# Substitutions in an antibody Fv against mdt-20

The target is Mediator of RNA polymerase II transcription subunit 20 (mdt-20) from Caenorhabditis briggsae.

Target sequence: MGVSWVFEAEQTAKSVERILEGIGAELMGQFQVDVIPYNPATPSTDYATNIVMHHSKCPQSTFSICPKTDFRVSPKAVCDRGFDLILGKLAGGLVIDNAGKIEINGNEYNIHSDWTVRVGTATQGTTVKGVVVEVEYDPTVIIVQCREMMAEFIKQVFNKYHETQPEIFKITEKPERYSTLDTMWQYLQIAAKLRKKT

Starting Fv, numbered sequentially along each chain: VH: EVQLVQSGAEVKKPGATVKISCKVSGYTFTDYYMNWVQQAPGKGLEWMGWVDPEDGETDVAEKFQGRVTITADTSTDTAYMELSSLRSEDTAVYYCATDLYYWGSYFDYWGQGTTVTVSS VL: DIQMTQSPSSLSASVGDRVTITCKASQGIRNYVDWYQQKPGKAPKLLIYAASSLQSGVPSRFSGSGSGTDFTFTISSLQPEDIATYYCQQSYSTPFTFGGGTKVEIK

Here is the predicted structure of the unmutated complex.
């Protein structure tokens, strides 16, 4: 997977998809992201909220983040598919918050082979919370090689959203390898804000 | 160990502005939203808004839009609520409150309250 | 905005009585309801979160139940120190609205 820029769209999923179809995007299939909070069973200094996430494009992975506002200080891990079962058995310290779960379901598009765009509707239970768009530039995992080109792509396609870069894109001058955890952090931040909206 | 300490009581005239501070200790200020709650005498609690100290993003209840400004100063670990164009019905106790649960919004820590009296 | 309709607005009960307070949300809010106790001159204190989860240090005589739109807070055996005003709050979406409160007194 390449570098991704994830944002909340103001338009409906159908409207965003019409924009993509209008520029010749090819529908490639469906995608899903889920964002699942696990809370301390009792208040404790030993346990904090753990956000467990899955992305359908990484079916063998479970992503775990104990979020702080700063990505770099947030404890995080990529685990195998069995991690959820392990969390449920760790001495009852964490319990799943099914009511807090955010699911993002939608369609994946390809544009000129290098670009993958995922358009999904975020829901909490049956309540629609918003529309999430992931723009992925497939050929590189080095943010500095593509972040300006990604901003221009978003500007040309959507004529907005390009001015608010993901936190991860504001890192230091040194090249860092982009990983799927960086994408999942973006989904986590958006999901946390969407959960609290009307 | 978690503490939210608010500034002292204030007496103001109609049309004035009040700015209440809420200094935190015992947790990382930038990790959690800070909320403000109004309680008029003999009345219930009313949520005013929140600020994210990390980036300064806020949400303000419609009733208070245009008159309230909620801010955070990360150099002093202090949140502020400023209410302008004060009216007699703004006489109330004002609380800061935080939810040390990133995903939720239940308020497990509260400031001691700041009484604002608006009188001529 | 989600409205929280709390009832009763006040009640009187004897020590040892079972006390029940209800809140109804104007729309489905799943289990995002919290219950607070406020004594005169003090800040509110969280008792119950997520409809039914007891906050640390809170006596077991306090409990909560419900989901969707209808929520109940119960004191199984009222004690003299439970004289206070109780509030529900929805924490589902902003604005995070409170119920009107229930003042509990001893007969």
């Amino acid at each position: 997977m390449g570098v991704s820029w994830v944002f909340e769209a103001e338009q409906t999923a159908k409207s965003v998809e019409r924009i993509l179809e209008g520029i010749g995007a090819e529908l490639m299939g469906q995608f899903q992201v889920d964002v699942i909070p696990y809370n301390p069973a009792t208040p404790s200094t030993d346990y904090a909220t753990n956000i467990v996430m899955h992305h359908s494009k990484c079916p063998q992975s479970t992503f775990s983040i104990c979020p702080k506002t700063d990505f770099r200080v947030s404890p995080k891990a990529v685990c195998d598919r069995g991690f959820d079962l392990i969390l449920g058995k760790l001495a009852g310290g964490l319990v799943i918050d099914n009511a807090g779960k955010i699911e993002i379901n939608g369609n994946e598009y390809n544009i000129h082979s290098d670009w993958t765009v995922r358009v999904g509707t975020a829901t909490q239970g049956t309540t629609v919370k918003g529309v999430v768009v992931e723009v992925e530039y497939d050929p590189t995992v080095i943010i500095v090689q593509c972040r300006e080109m990604m901003a221009e792509f978003i500007k040309q396609v959507f004529n907005k959203y390009h001015e608010t870069q993901p936190e991860i894109f504001k890192i230091t001058e040194k090249p860092e390898r982009y990983s799927t955890l960086d994408t999942m952090w973006q989904y986590l931040q958006i999901a946390a804000k969407l959960r609290k909206k009307t | 160990e978690v503490q939210l300490v608010q500034s002292g009581a204030e007496v103001k005239k109609p049309g004035a502005t009040v700015k209440i501070s809420c200094k935190v200790s015992g947790y990382t200020f930038t990790d959690y939203y800070m909320n403000w709650v109004q309680q008029a005498p003999g009345k219930g609690l009313e949520w005013m808004g929140w600020v994210d100290p990390e980036d300064g993003e806020t949400d303000v209840a419609e009733k208070f839009q245009g008159r309230v400004t909620i801010t955070a100063d990360t150099s002093t670990d202090t949140a502020y609520m400023e209410l302008s164009s004060l009216r007699s019905e703004d006489t109330a106790v004002y609380y800061c409150a935080t939810d040390l649960y990133y995903w939720g919004s239940y308020f497990d820590y509260w400031g001691q309250g700041t009484t604002v009296t608006v009188s001529s | 905005d989600i409205q929280m309709t709390q009832s009763p607005s006040s009640l009187s009960a004897s020590v040892g009585d079972r006390v029940t307070i209800t809140c109804k949300a104007s729309q489905g809010i799943r289990n995002y309801v919290d219950w607070y106790q406020q004594k005169p001159g003090k800040a509110p204190k969280l008792l119950i979160y997520a409809a039914s989860s007891l906050q640390s240090g809170v006596p077991s005589r306090f409990s909560g139940s419900g989901s969707g739109t209808d929520f109940t807070f119960t004191i199984s055996s009222l004690q003299p120190e439970d004289i206070a005003t109780y509030y529900c709050q929805q924490s589902y979406s902003t604005p995070f609205t409170f119920g009107g409160g229930t003042k509990v007194e001893i007969k």

All structures and binding changes here are computed by a structure prediction model, not measured.

## Mutant 1

With D to N at VH position 52 and Y to W at VH position 106 in place, the binder is predicted to fare as poorly as the starting design. Neither version settles into a reliable pose, so there are no contacts to interpret. The starting design remains the baseline.

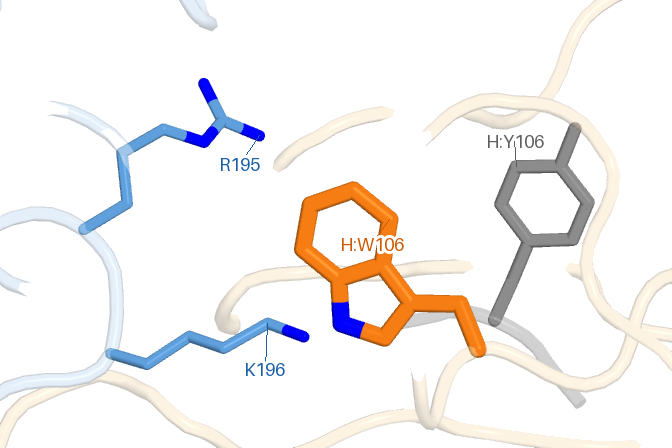
Y to W at VH position 106 is shown with target R195 and K196, with the old side chain gray, the new one orange and target residues blue. Dashes in these pictures mark polar contacts in a single prediction; a bond that most other predictions lack is treated as absent in the text.

## Mutant 2

With V to I at VH position 51 and E to R at VH position 54, the binder is expected to bind just as poorly. These CDR-H2 substitutions leave its placement on the target uncertain, and neither is kept.

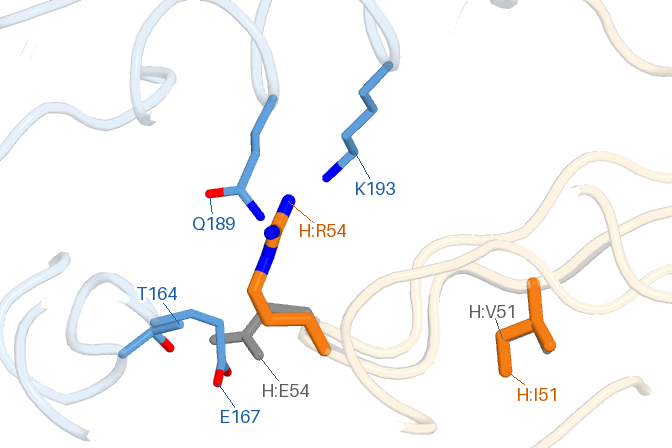
The substitutions at VH positions 51 and 54 appear with target T164, E167, Q189 and K193, with the old binder overlaid on the new pose.

## Mutant 3

The mutant with R to S at VL position 30 and S to D at VL position 93 outperforms the baseline in predicted binding. A credible pose emerges, in which VL S30 hydrogen-bonds to target D97 and VL D93 grazes target K129 and K197. Removing a positive charge and adding a negative one may suit this lysine-bearing surface, though their contributions cannot be separated. Both enter the baseline.

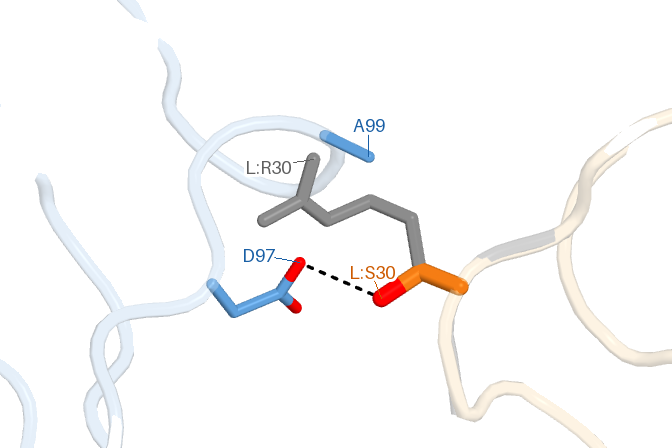
R to S at VL position 30 appears with target D97 and A99, with the old binder overlaid on the new pose.

## Mutant 4

Should VL carry G to S at position 28, N to S at position 31 and F to Y at position 96, predicted affinity holds about steady. VL position 28 stays off the target, VL position 31 keeps a faint contact with target N39 but loses that with D97, and either ring at VL position 96 only brushes target K196. Such marginal contacts fit the flat result, and the baseline stands.

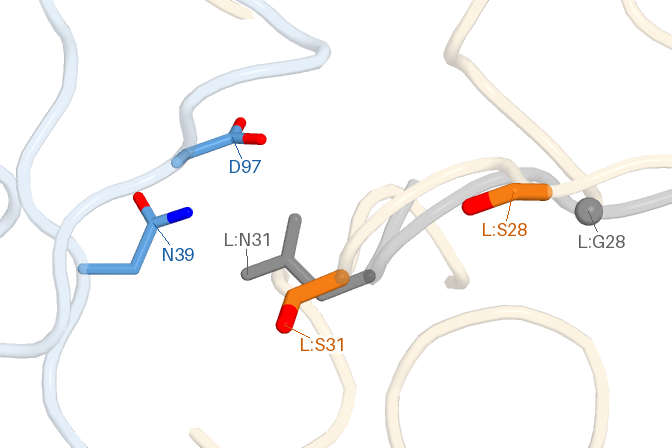
The serine substitutions at VL positions 28 and 31 are shown with target N39 and D97.

## Mutant 5

Y to D at VH position 101 joins four VL substitutions: G to S at 28, N to S at 31, D to S at 93 and F to Y at 96. The predicted outcome is a slight improvement.

VH D101 lightly meets target T49 and K196, where the tyrosine had no lasting contact, while VL position 93 loses its weak contacts. Elsewhere, VH W50 loses its hydrogen bond to the target K196 backbone, and VH Y102 leaves target A192. Comparison with mutant 4 points to VH D101, VL S93 or both, and an acid near a lysine may help. All five substitutions carry forward.

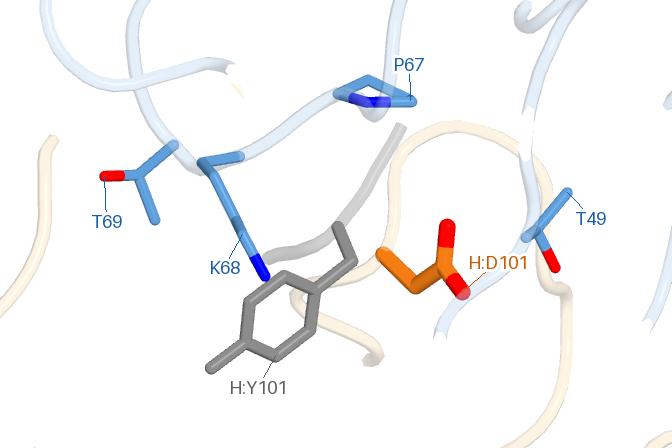
Y to D at VH position 101 is shown with target T49, P67, K68 and T69.

## Mutant 6

Engineered into the baseline, L to E at VH position 100 and D to Y at VH position 101 loosen predicted binding. The pose becomes unreliable. VH L100 had no stable target contact and VH D101 only faint ones, so lost contacts explain little; the CDR-H3 loop may change shape. Both substitutions are dropped.

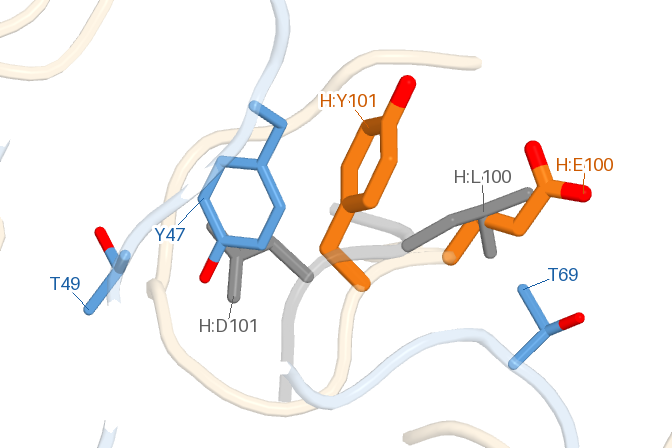
The substitutions at VH positions 100 and 101 are shown with target Y47, T49 and T69.

## Mutant 7

With T to R at VH position 98 and S to D at VH position 105 in place, the binder is predicted to bind slightly worse. VH R98, like the threonine, stays off the target. VH position 105 trades a hydrogen bond to target R195 for packing and a salt bridge with target K196.

VH W50 regains its hydrogen bond, but the VH G104 backbone loses its own to target K196, and VL Y32 stops packing against target D97. Those losses may outweigh the new charge pairing. The baseline is unchanged.

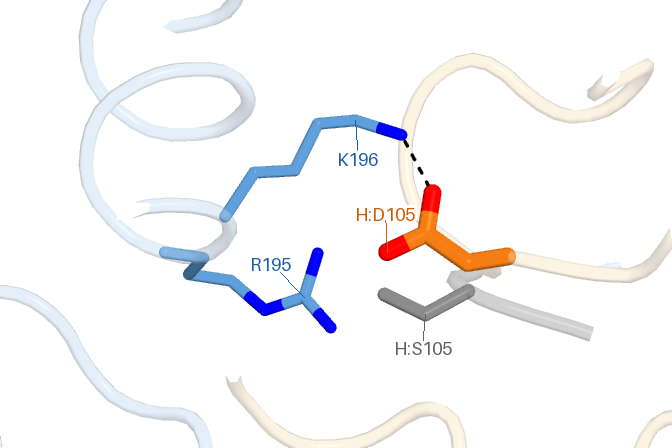
S to D at VH position 105 is shown with target R195 and K196.

## Mutant 8

With E to R at position 54, T to R at position 98 and S to D at position 105, all in VH, the binder is expected to bind far more tightly. The pose shifts, and VH D105 forms salt bridges with target R195 and K196. VH position 54 gives up its salt bridge to target K193 and merely skims Q189, while VH D55 takes over that lysine. VH W50 packs against target K196 and hydrogen-bonds to its backbone.

Only VH R54 distinguishes this from mutant 7, so it makes the difference in this background, although it did not rescue mutant 2. It probably acts indirectly, favoring a pose that places the binder's acids better. This becomes the baseline.

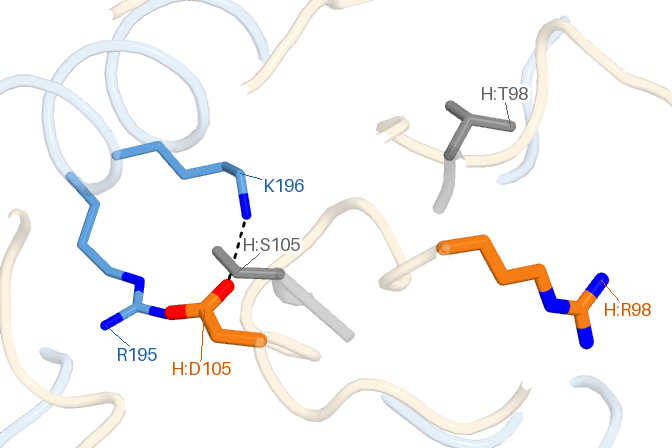
The substitutions at VH positions 98 and 105 are shown with target R195 and K196.

## Mutant 9

The VH mutant with R to E at position 54, R to T at position 98 and D to Y at position 101 underperforms the baseline in predicted binding by a wide margin. No dependable pose remains. The replaced residues had at most glancing contacts, with target Q189 and A192, which suggests an indirect role. VH D105 is still present, so it apparently cannot secure the pose by itself. The reversions are discarded.

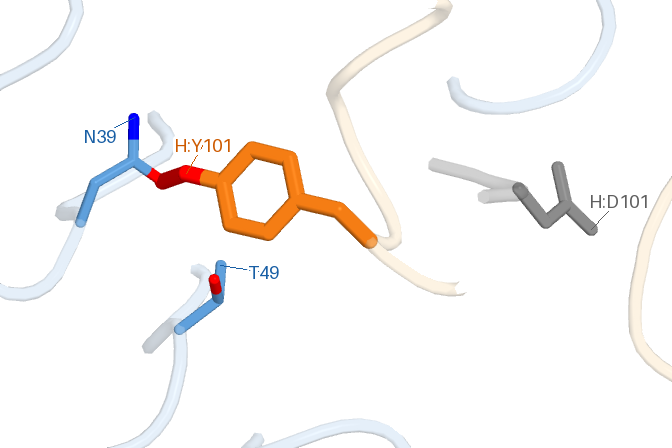
D to Y at VH position 101 appears with target N39 and T49, with the old binder overlaid on the new pose.

## Mutant 10

Should VH carry T to S at position 30 and Y to D at position 33, predicted affinity falls. VH position 30 stays clear of the target. VH D33 packs against target K196, as the tyrosine did, and adds a salt bridge, but VL Y96 loses its hydrogen bond to that lysine. Since VH D99 and D105 already pair with it, another acid may be worth less than an aromatic wall. The baseline stays.

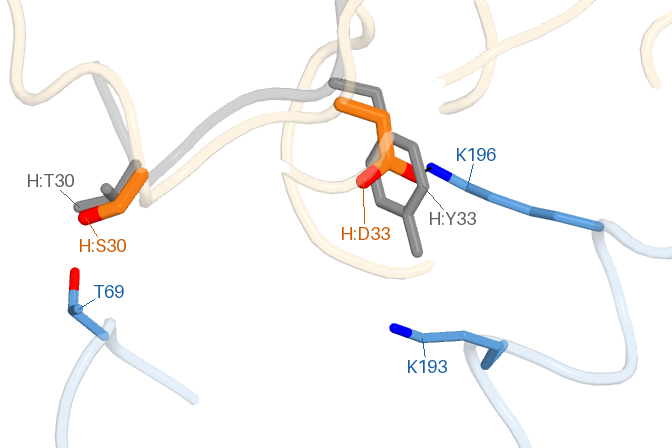
The substitutions at VH positions 30 and 33 are shown with target T69, K193 and K196.

## Mutant 11

For D to T at VH position 31, D to E at VH position 99 and Y to F at VL position 49, the predicted outcome is a large loss. VH position 31 moves from target T69 to E167, and VL position 49, in the framework, loses a faint contact with target P43.

VH E99 keeps the salt bridge to target K196, yet VH Y33 no longer packs there, and VH W50 and D59 lose hydrogen bonds to the target backbone. The longer acid may displace this network, though the other substitutions could share the blame. None is kept.

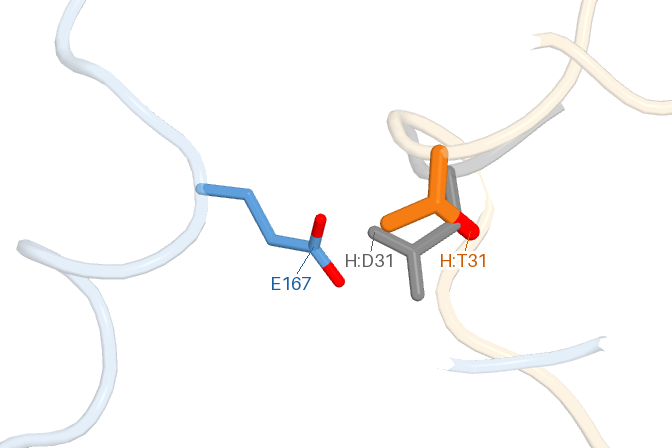
D to T at VH position 31 appears with target E167, with the old binder overlaid on the new pose.

## Mutant 12

Engineered into the baseline VH, R to E at position 54, D to Y at position 101 and D to S at position 105 greatly loosen predicted binding. VH S105 offers only a hydrogen bond to target K196 in place of salt bridges to R195 and K196. VH E54 has no lasting contact, and VH Y101 only skims the target helix. VH Y102 also stops packing against target A192, and VH W103 against target G100. Weaker charge pairing and disturbed packing probably both matter, and the baseline holds.

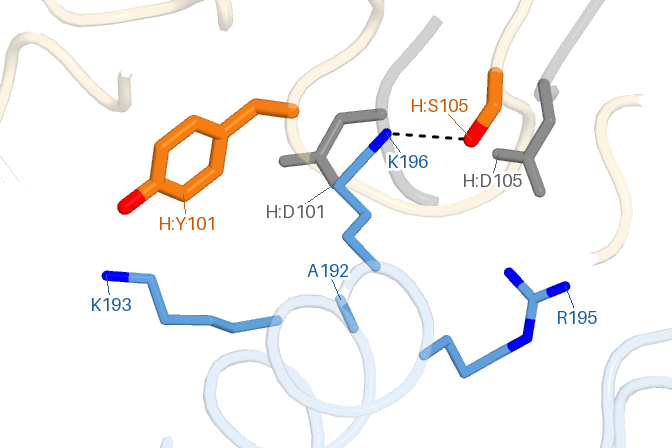
The substitutions at VH positions 101 and 105 are shown with target A192, K193, R195 and K196.

## Mutant 13

With D to F at VH position 101, G to S at VH position 104 and S to D at VL position 93 in place, the binder is predicted to bind better. VL D93 forms a salt bridge with target K129, which the serine did not engage. VH S104 gains a light contact with target T49, while VH F101 loses the aspartate's brush with target A192. The salt bridge is the most visible explanation, but it is not tested alone. All three join the baseline.

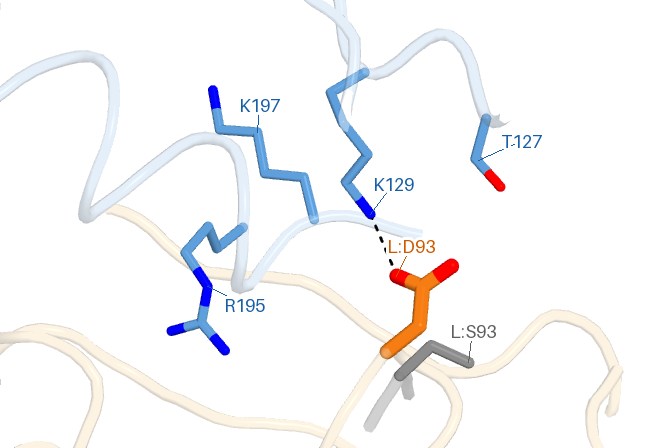
S to D at VL position 93 is shown with target T127, K129, R195 and K197.

## Mutant 14

With V to Y at position 60, L to R at position 100 and F to T at position 101, all in VH, the binder is expected to bind about as tightly. Framework residue VH Y60 just reaches target T198, VH R100 grazes target K196 as the leucine did, and VH position 101 remains out of contact. These peripheral sites seem fairly tolerant, and the baseline is retained.

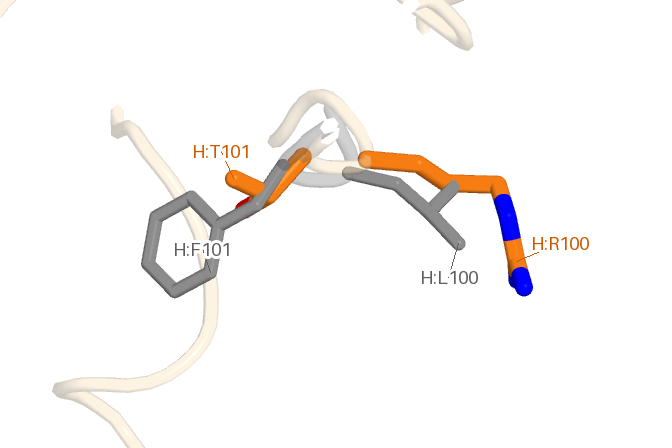
The substitutions at VH positions 100 and 101 are shown, with no target residue near enough to draw.

## Mutant 15

The mutant with Y to P at VH position 109 underperforms the baseline in predicted binding. Neither residue engages the target, so the effect appears indirect. Proline restricts the backbone and lacks an amide hydrogen, which may distort the base of CDR-H3. VH W50 loses its packing against target K193, and new contacts with target Y47 and T69 evidently do not compensate. The tyrosine stays.

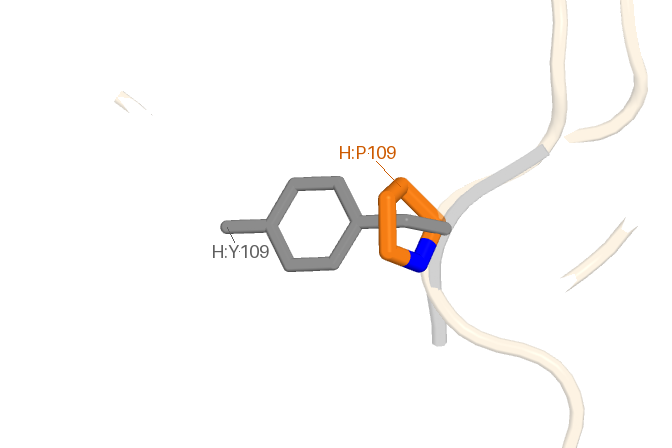
Y to P at VH position 109 is shown, with no target residue near enough to draw.

## Mutant 16

Should VH carry F to Y at position 101, Y to S at position 102 and W to S at position 103, predicted affinity falls sharply. The binder can no longer be placed reliably.

In the baseline, VH Y102 lies against target P67, Q189 and A192, hydrogen-bonding to Q189. VH W103 nestles among target V35, P37, I51, G100, L188, A191, A192 and R195, and hydrogen-bonds to the G100 backbone. Serines are too small and polar to replace this largely hydrophobic packing, which likely explains the collapse. The mutant is discarded.

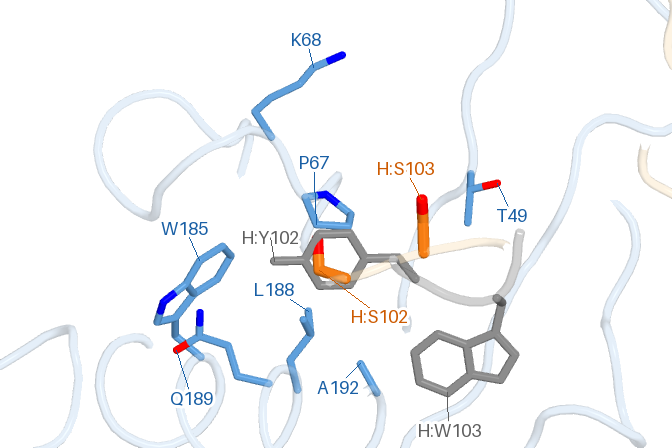
The serine substitutions at VH positions 102 and 103 are shown with target residues including P67, L188, Q189 and A192.

## Mutant 17

For N to H at position 35, F to Y at position 101 and S to H at position 104, all in VH, the predicted outcome is a loss. VH position 35 stays off the target, VH Y101 brushes target K196, and VH H104 grazes target N39 as well as T49. Despite some gains elsewhere, VH W50 stops packing against target K193 and VL Y96 loses its hydrogen bond to target K196. The larger side chains may unsettle their neighbors, and none is adopted.

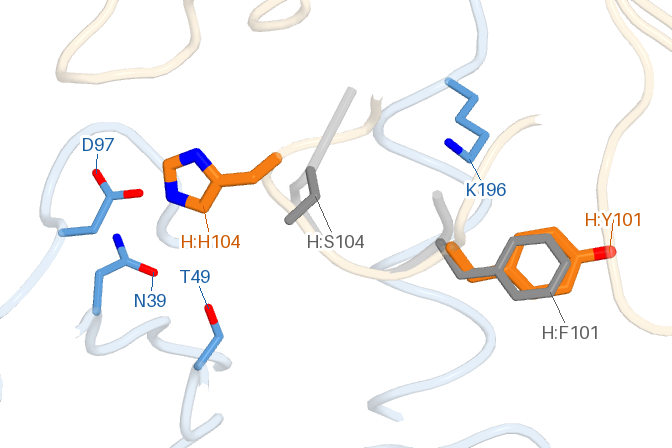
The substitutions at VH positions 101 and 104 are shown with target N39, T49, D97 and K196.

## The final design and what the target favors

Mutant 13 is the best design overall, with a confidently modelled interface and far better predicted binding than the start. It carries R54, R98, F101, S104 and D105 in VH, and S28, S30, S31, D93 and Y96 in VL.

Final sequence: VH: EVQLVQSGAEVKKPGATVKISCKVSGYTFTDYYMNWVQQAPGKGLEWMGWVDPRDGETDVAEKFQGRVTITADTSTDTAYMELSSLRSEDTAVYYCARDLFYWSDYFDYWGQGTTVTVSS VL: DIQMTQSPSSLSASVGDRVTITCKASQSISSYVDWYQQKPGKAPKLLIYAASSLQSGVPSRFSGSGSGTDFTFTISSLQPEDIATYYCQQSYDTPYTFGGGTKVEIK

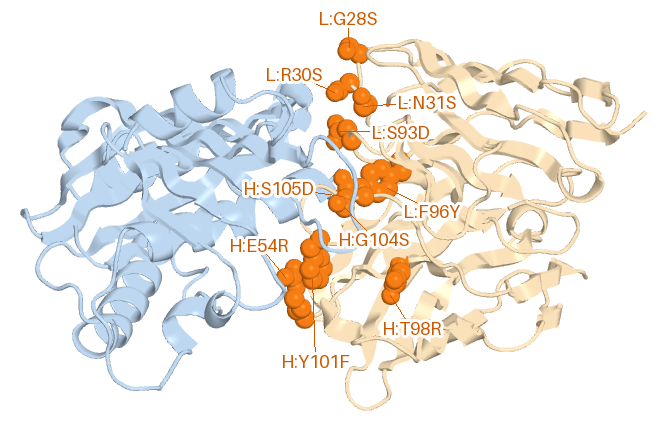
The final complex shows the target in pale blue, the binder in pale orange and side chains that differ from the start as orange spheres.

The predictions favor large aromatics in CDR-H3, with VH W103 in the target's hydrophobic pocket and VH Y102 against the adjoining helix. They also favor acids facing the target's basic residues: VH D52, D55 and E57 at target K193, VH E57 also at K197, VH D99 at K196, VH D105 at R195 and K196, and VL D93 at K129.

Aromatics that pack or hydrogen-bond complete the site, with VH Y33, VH W50 and VL Y96 around target K196, and VL Y32 and Y92 near target D97 and A99. Polar VH D59 and VL T94 hold target T198. Arginine is favored at VH position 54 alongside VH R98 and D105, despite lying near the like charge of target K193.

The predictions argue against shrinking VH Y102 and W103 together, and against proline at VH position 109. Less certainly, because other substitutions accompany them, they disfavor aspartate at VH position 33, glutamate at VH position 99, and a return to tyrosine at VH position 101 or serine at VH position 105. An added salt bridge appears most useful when the surrounding packing and hydrogen bonds survive.